Student: The target is a LytTR family DNA-binding domain-containing protein from Bacteroidota: MIDTVIIDDEQAAQITLMRFLQMHCPNVNIVGTADGVEEGLKLLESKKADLVFLDIKMNDGTGFDLLKRLPEMNFKLVFTTAYDEYALKAFKYSAIDYLLKPIDPLELIDAVGKVEPKSTKKTNTAQSVDSMFELYKENKFDKIAIPSVDEFHFVRISEIIRCEASSNYTIIYLSTGKKIVAPKTLKEFEELLVSEGFFRVHQSHLINLSHIQQFMKTKNKIRMVDASEVEVSRRKKTLFMELINMRKL

The starting design is a 90-residue minibinder: GGRRPGETEDEREARIVARMYELRRRIEAYGVEAYGLLVDFYTRAAAAGLSPDTDPDAAAEEARILAYYDEASVDVRAYRREIAELADQL

Co-folded model of the target and the binder:
Amino acid sequence: MIDTVIIDDEQAAQITLMRFLQMHCPNVNIVGTADGVEEGLKLLESKKADLVFLDIKMNDGTGFDLLKRLPEMNFKLVFTTAYDEYALKAFKYSAIDYLLKPIDPLELIDAVGKVEPKSTKKTNTAQSVDSMFELYKENKFDKIAIPSVDEFHFVRISEIIRCEASSNYTIIYLSTGKKIVAPKTLKEFEELLVSEGFFRVHQSHLINLSHIQQFMKTKNKIRMVDASEVEVSRRKKTLFMELINMRKL
Amino acid sequence: GGRRPGETEDEREARIVARMYELRRRIEAYGVEAYGLLVDFYTRAAAAGLSPDTDPDAAAEEARILAYYDEASVDVRAYRREIAELADQL
């Protein structure tokens, strides 16, 4: 029997994975589930696992954050992720297995089939996890296609300083000095970019928190690294100040 | 995926990335629908105190949903294969 732990903050992924293991992998015994980094750590401390399915991106941190806090990895690790093949290009040269969501039963069976019944041997090392984490950090993204009138602009998210609403368009200001005029609303960019460290400071302004140069408290204005200045609205000031105080600039 | 006549390298990359995003959108749509059916089923079954392991009607409903999931998985595998081929062109 392969004692198995599932760590994923998405209920659908947990339920689907558990049922597929039950149906297709009779030698698997699910000894626990957890919905985040902190619960996952507690679970792995209290249960001996031979196999761990671990989500890369969770509400309270990443699977890499969890792994860095473990003293040893005496189990086979399989990451689960919604990232597509392009985002994971660098990962395919690592020694760590992964499954893309939605989970394909055939790929699941193959991943379980690689597990040795006695996992006393460290099959992946702290070095392999560190290498994968560094590649993850370097290749977090890459480029998105931003439409304009007759073309697409291929842009790294890290190069975006801020987005500004202008009539029917959004103006995207890049660290290269270039700007792109997109026929999309600022709300659409906010929804796309909020998980990437952007914050809407005004009805007309969405900024990349990594590109703030200074906050001018008496003026309620933010200077960005390109010397542009952006007003913080009254409604957004309290949450903006909380975000700044929580981040080490 | 070579460059087309009159196409810049940036235009070639944008075209390839746009196709990859379309395929990912299709995969996501299947995932939302198929996962939604499974979660809805297991939630309703649990609320009724039923299990597909012990109740024949629950087992039959689960089988229909999983058959849809298996059919969708064929398309998802094809889309994932194309995404991987496109990524190699970048």
């Amino acid at each position: 029997m392969i004692d198995t732990v599932i760590i994923d903050d998405e209920q659908a992924a947990q339920i689907t994975l558990m049922r597929f293991l039950q149906m297709h992998c009779p030698n698997v015994n699910i000894v626990g589930t957890a919905d985040g980094v902190e619960e996952g750590l507690k679970l792995l401390e209290s249960k001996k696992a031979d196999l761990v399915f671990l989500d890369i991106k969770m509400n309270d941190g990443t699977g890499f954050d969890l792994l860095k806090r473990l003293p040893e990895m005496n189990f086979k690790l399989v990451f689960t992720t919604a990232y597509d093949e392009y985002a994971l290009k660098a990962f395919k040269y690592s020694a760590i297995d992964y499954l893309l969501k939605p989970i394909d039963p055939l790929e699941l069976i193959d991943a379980v089939g690689k597990v040795e019944p006695k996992s006393t041997k460290k099959t992946n090392t702290a070095q392999s996890v560190d290498s994968m984490f560094e590649l993850y950090k370097e290749n977090k993204f890459d480029k998105i296609a931003i439409p304009s009138v007759d073309e697409f602009h291929f842009v790294r998210i890290s190069e975006i300083i801020r987005c500004e609403a202008s009539s029917n368009y959004t103006i995207i200001y890049l660290s290269t000095g270039k700007k792109i005029v997109a026929p999309k609303t600022l709300k659409e960019f906010e929804e796309l970019l909020v998980s990437e460290g952007f914050f809407r400071v005004h009805q007309s302004h969405l900024i990349n928190l990594s590109h703030i140069q200074q906050f001018m408290k008496t003026k309620n204005k933010i200077r960005m690294v390109d010397a542009s200045e952006v007003e913080v609205s009254r409604r957004k000031k309290t949450l903006f100040m909380e975000l700044i105080n929580m981040r080490k600039l | 995926g070579g460059r087309r006549p009159g196409e810049t390298e940036d235009e070639r990359e944008a075209r390839i990335v746009a196709r990859m995003y379309e395929l990912r959108r299709r995969i996501e749509a299947y995932g939302v629908e198929a996962y939604g059916l499974l979660v809805d089923f297991y939630t309703r079954a649990a609320a009724a105190g039923l299990s597909p392991d012990t109740d024949p009607d629950a087992a039959a409903e689960e089988a229909r949903i999983l058959a849809y999931y298996d059919e969708a998985s064929v398309d998802v595998r094809a889309y994932r294969r194309e995404i991987a081929e496109l990524a190699d062109q970048l």

Where do they meet?

Tutor: The binder's two helices lie against a target helix carrying Ala12, Thr16, Arg19 and Phe20, and against the target's stretch from Leu100 to Asp104. All structures and binding changes here are computed, with no measurement to confirm them. Each mutant is compared with the parent, the best design so far.

Student: What does Y69L do in the second helix?

Tutor: It is predicted to weaken binding. The binder's Tyr69 rests against target Thr16 and Phe20 and hydrogen-bonds to the backbone of Ile103. Leucine has neither the ring nor the hydroxyl, which may be why the mutant cannot be placed reliably.

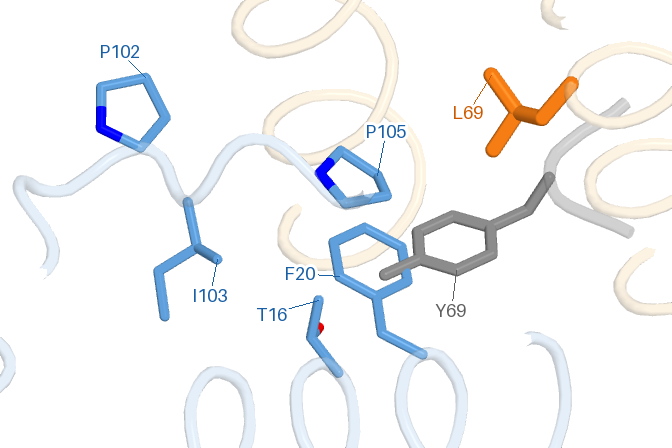
Y69L near target Thr16, Phe20 and Ile103, with the old side chain gray, the new one orange and target residues blue. Dashes in these pictures mark polar contacts in a single prediction; some don't hold up in repeat predictions, and the text doesn't count them.

Student: And V39Y, in the first helix?

Tutor: Predicted affinity increases. Valine touches only the target's Ala12, whereas tyrosine also reaches Ile15 and Gln11, hydrogen-bonding to the latter. The wider coverage apparently outweighs contacts lost elsewhere, and this mutant becomes the parent.

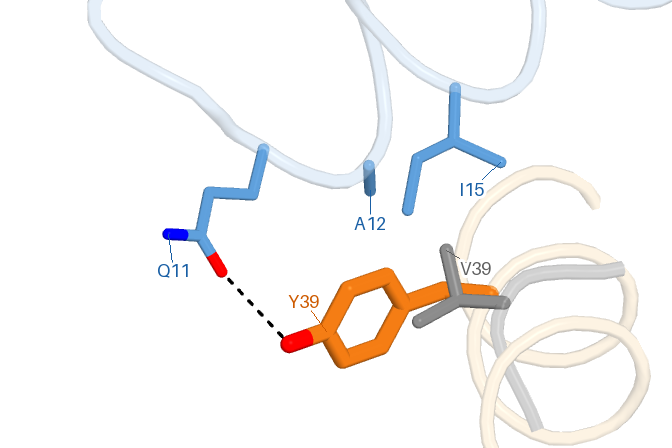
V39Y beside target Gln11, Ala12 and Ile15.

Student: What about A18S, Y39W and A87E together?

Tutor: That mutant is a poorer predicted binder. Trp39 keeps the packing but loses the hydrogen bond to target Gln11. In a shifted pose, the binder's Glu87 gains hydrogen bonds but sits near the like charge of target Glu151, while position 18 makes no lasting contact. The lost bond or the repulsion could matter, but neither is isolated.

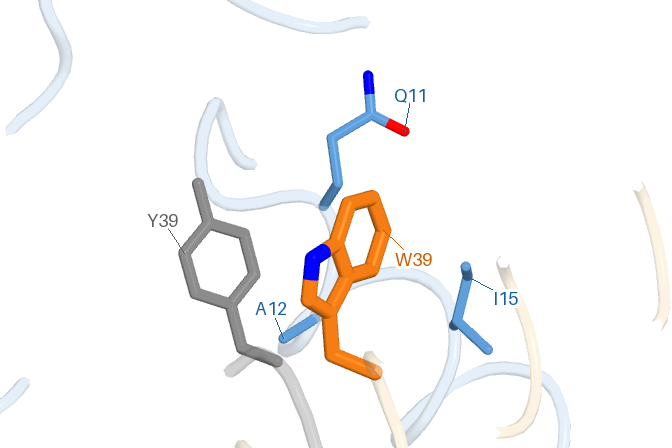
Y39W beside target Gln11, Ala12 and Ile15.

Student: How do L38A, Y69F and A87V fare?

Tutor: They are expected to reduce affinity sharply, and no dependable pose emerges. In the parent, Leu38 touches target Thr16 and Ala87 touches target Tyr86. Alanine shortens the side chain at 38, and Phe69 lacks the hydroxyl for bonding to the target's Ile103 backbone, but the blame cannot be divided.

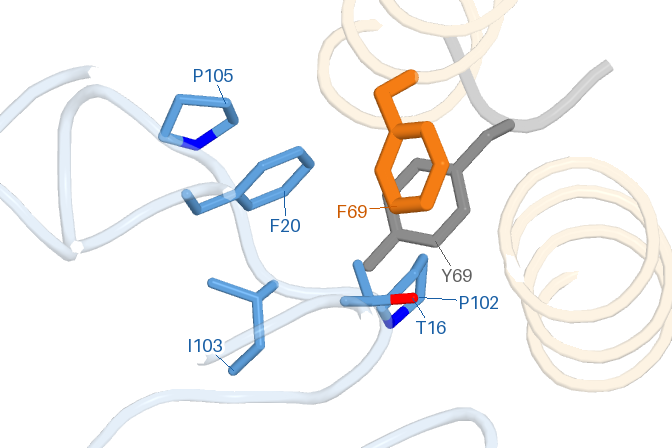
Y69F near target Thr16, Phe20 and Ile103.

Student: And Y21I with Y35L and L38K?

Tutor: The set is predicted to be strongly deleterious, leaving the placement uncertain. The parent's Tyr21 has no stable contact, but its Tyr35 nestles among target Ala12, Ala13, Thr16 and Pro102 and bonds to the Ile103 backbone. Losing that tyrosine, or putting a charged lysine against Thr16, could each be costly.

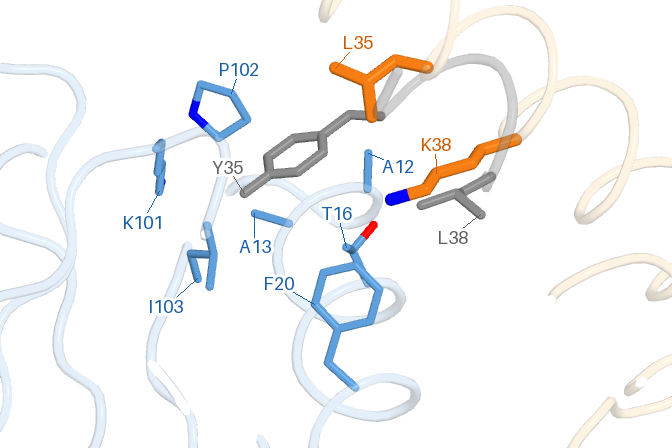
Y35L and L38K laid onto the parent's pose, near target Thr16, Pro102 and Ile103.

Student: What happens with G31M, Y69T and R80L?

Tutor: Predicted affinity decreases steeply, with no trustworthy pose. The binder's Tyr69 and Arg80 bond to the target backbone at Ile103 and Lys101, which short threonine and nonpolar leucine are unlikely to reproduce. Methionine also adds bulk where Gly31 grazes target Pro102. Any of these may contribute.

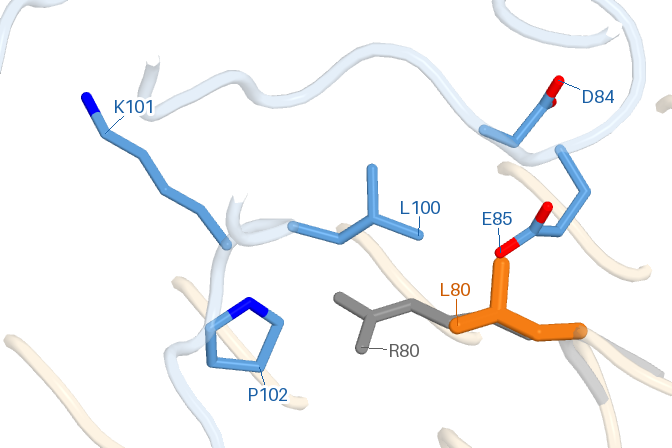
R80L laid onto the parent's pose, near target Leu100, Lys101 and Pro102.

Student: What about D53W, in the loop between the helices?

Tutor: It is predicted to weaken binding greatly. The binder's Asp53 forms a salt bridge with target Arg19, and the mutant finds no convincing placement. A bulky, neutral ring is probably a poor replacement for that negative charge.

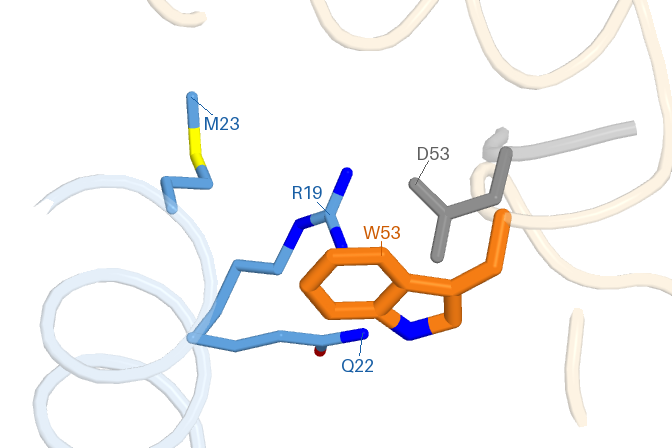
D53W laid onto the parent's pose, near target Arg19, Gln22 and Met23.

Student: And Y21H?

Tutor: This substitution is predicted to be beneficial and is carried forward. Neither tyrosine nor histidine at this first-helix position touches the target consistently, so the contacts do not explain the gain.

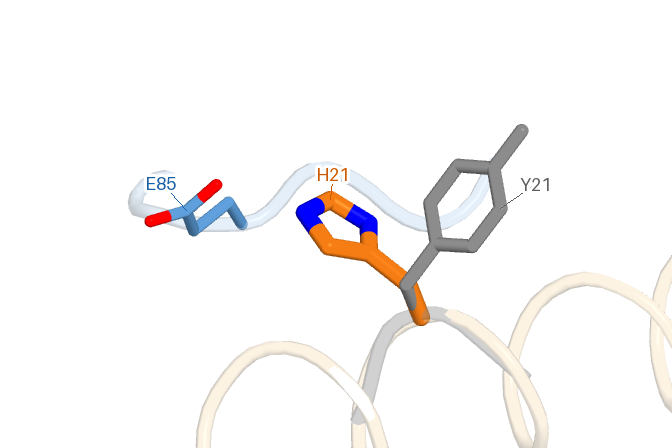
Y21H near target Glu85, with the old binder laid onto the new pose.

Student: What does E62W do?

Tutor: It gives a far poorer predicted binder with no reliable pose. Glu62, on the binder's second helix, also forms a salt bridge with target Arg19. Taken with D53W, this suggests that the arginine favors acidic partners, though tryptophan's bulk could also be at fault.

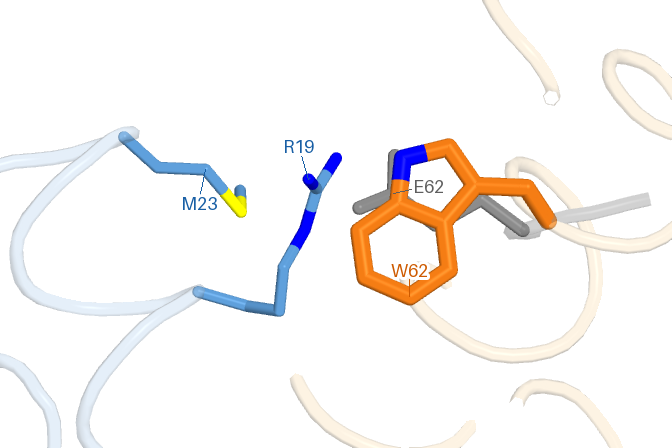
E62W near target Arg19 and Met23.

Student: How about L38M?

Tutor: It is expected to enhance affinity and joins the parent. Methionine keeps leucine's contact with target Thr16 and extends to Phe20, plausibly because its unbranched, flexible chain reaches farther. Nearby, the binder's Tyr42 gains a hydrogen bond to target Arg19, while its Leu66 loses touch with Phe20.

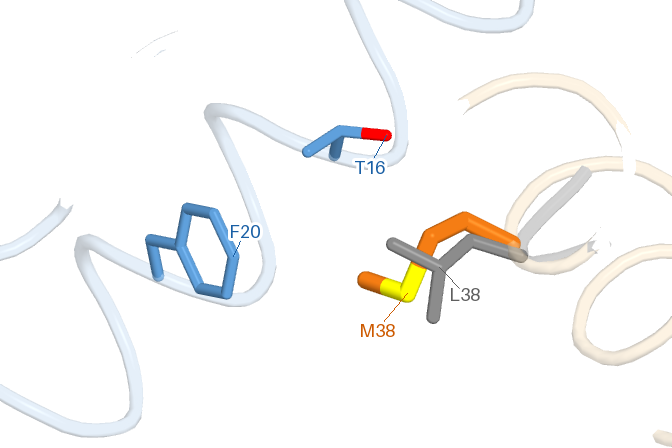
L38M near target Thr16 and Phe20, with the old binder laid onto the new pose.

Student: And G31M alone?

Tutor: Predicted affinity decreases greatly. Glycine only brushes the target's Pro102, while methionine lies against both Lys101 and Pro102. Added contact does not explain a loss, but the first helix may need a tiny residue here to sit close to the target loop.

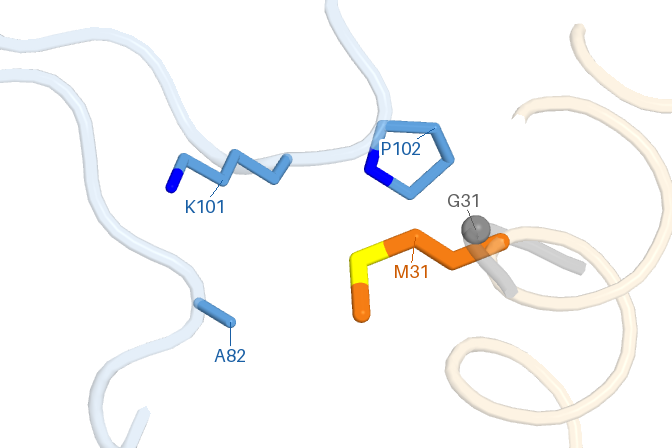
G31M near target Ala82, Lys101 and Pro102, with the old binder laid onto the new pose.

Student: What comes of V17Y, A34L and S73M?

Tutor: Together they are predicted to strengthen binding, and all are kept. Leu34 reaches target Pro102, where alanine had no regular contact. Met73 lies against target Asp104, whereas serine merely skimmed Pro105. Position 17 has no consistent partner either way. The pose shifts and the binder's Tyr42 loses its hydrogen bond, so the added packing may compensate, but no single substitution can take the credit.

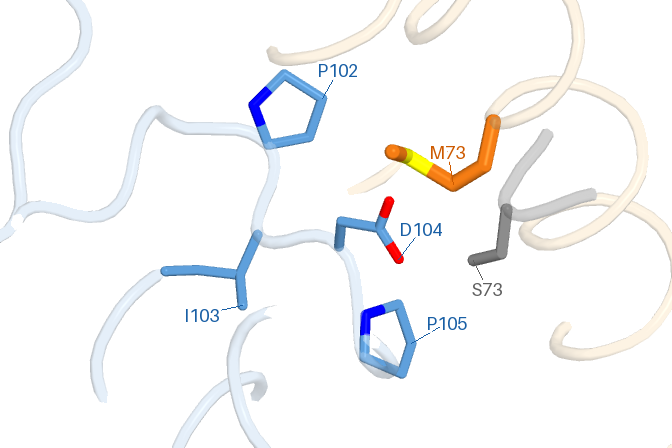
S73M beside target Pro102, Ile103, Asp104 and Pro105.

Student: What about R80M?

Tutor: It is predicted to be neutral, so Arg80 stays. Methionine still touches target Leu100 but gives up the backbone hydrogen bonds from Leu100 to Pro102, and the binder repositions. Those bonds appear dispensable, at least while the packing remains.

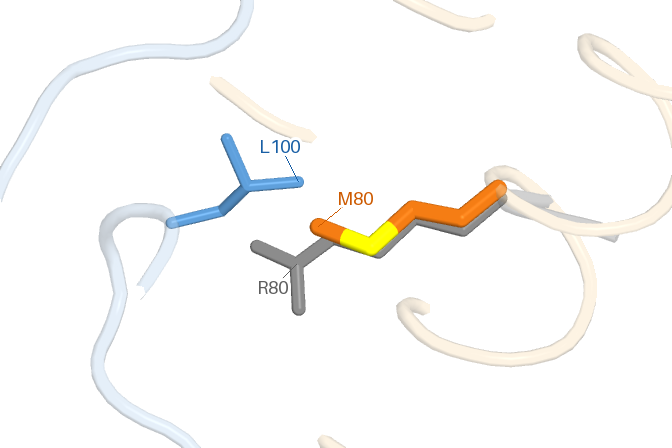
R80M beside target Leu100, with the old binder laid onto the new pose.

Student: And R77W?

Tutor: Predicted affinity hardly changes, and the parent stands. Arginine's salt bridge with target Asp104 gives way, in an altered pose, to a hydrogen bond with that residue and packing against it and Glu107. The exchange seems roughly even.

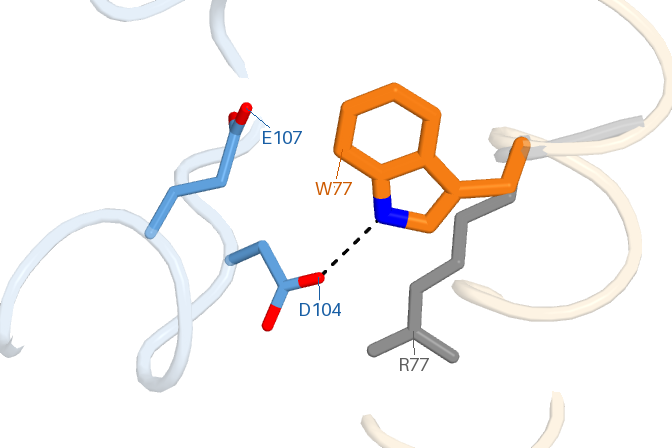
R77W near target Asp104 and Glu107, with the old binder laid onto the new pose.

Student: How does E9L fare?

Tutor: It is expected to leave affinity about the same and is not kept. Although the pose moves, neither side chain engages the target from this early part of the first helix.

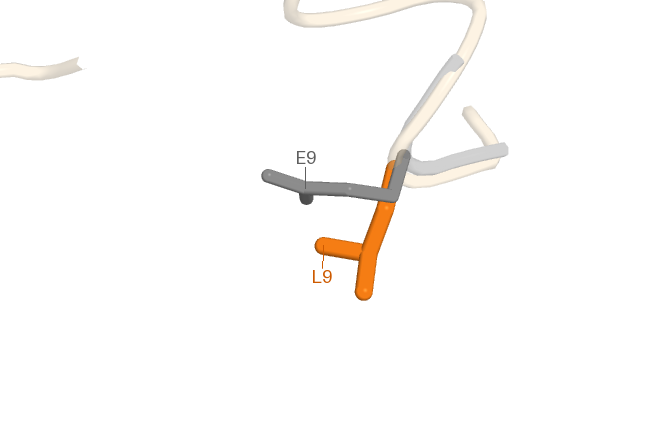
E9L with the old binder laid onto the new pose and no target residue close enough to draw.

Student: What does R24G do?

Tutor: The mutant is a comparable predicted binder, so Arg24 remains. The salt bridge with target Asp84 disappears, and glycine scarcely reaches Tyr83. As the binder resettles, its Tyr17 meets target Tyr86, and its Met20 and His21 meet target Glu85, perhaps offsetting the loss.

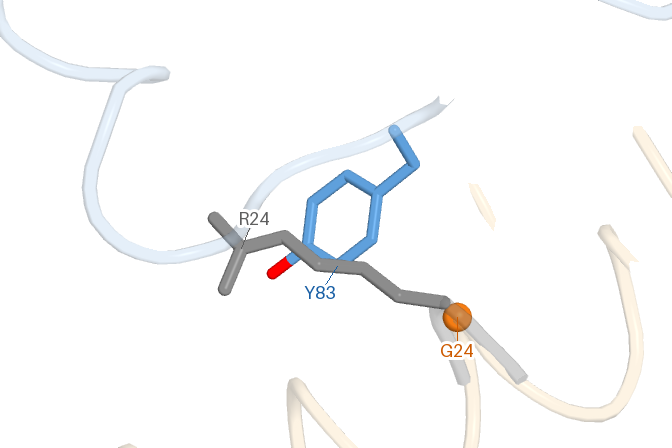
R24G near target Tyr83, with the old binder laid onto the new pose.

Student: And E13I?

Tutor: It is predicted to be neutral and is left out. Glutamate has no persistent contact, while isoleucine touches target Val181 in a shifted pose. That contact, outside the main site, seems to add little.

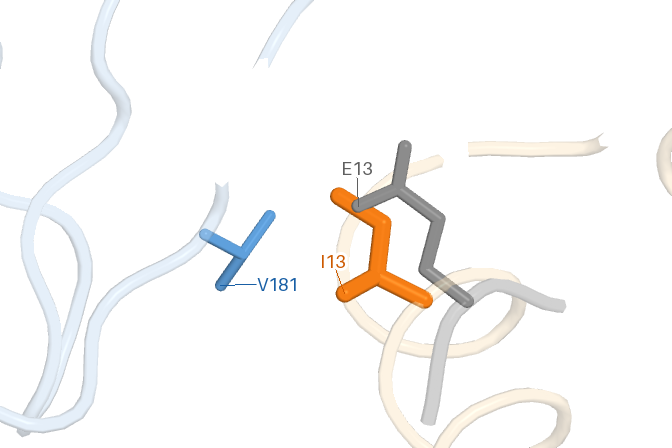
E13I beside target Val181, with the old binder laid onto the new pose.

Student: Which design is best overall?

Tutor: The one carrying V17Y, Y21H, A34L, L38M, V39Y and S73M, a far better predicted binder than the start, with a confidently modelled interface: GGRRPGETEDEREARIYARMHELRRRIEAYGVELYGLMYDFYTRAAAAGLSPDTDPDAAAEEARILAYYDEAMVDVRAYRREIAELADQL

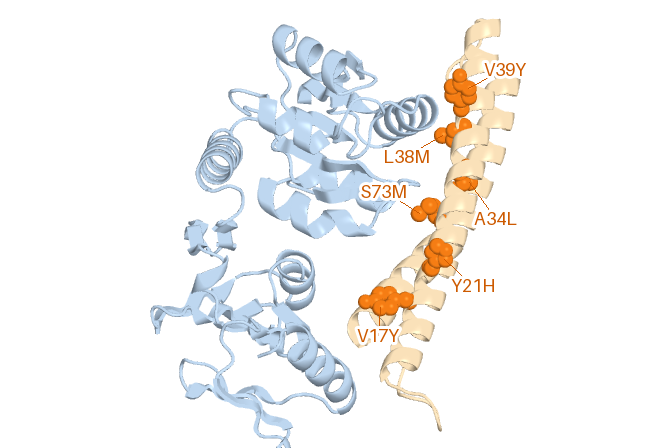
The final complex, with the target pale blue, the binder pale orange and side chains that differ from the start as orange spheres.

Student: So what does this target want from a binder?

Tutor: The predictions favor tyrosines at binder positions 35 and 69, which pack against the target helix and bond to the Ile103 backbone, although Tyr35 is only changed alongside other residues. Along that target helix, they favor tyrosine at 39, flexible methionine at 38, and acidic residues at 53 and 62 facing Arg19. Leu34 and Met73 add packing on the target loop and are favored as a set with Tyr17, while His21 is favored for no evident reason.

Binder positions 9, 13, 24, 77 and 80 each tolerate the substitution tried, so not every salt bridge or hydrogen bond looks essential. The predictions argue against adding bulk at Gly31, replacing the backbone-bonding tyrosines, or trading the acidic partners of the target's Arg19 for large aromatic rings.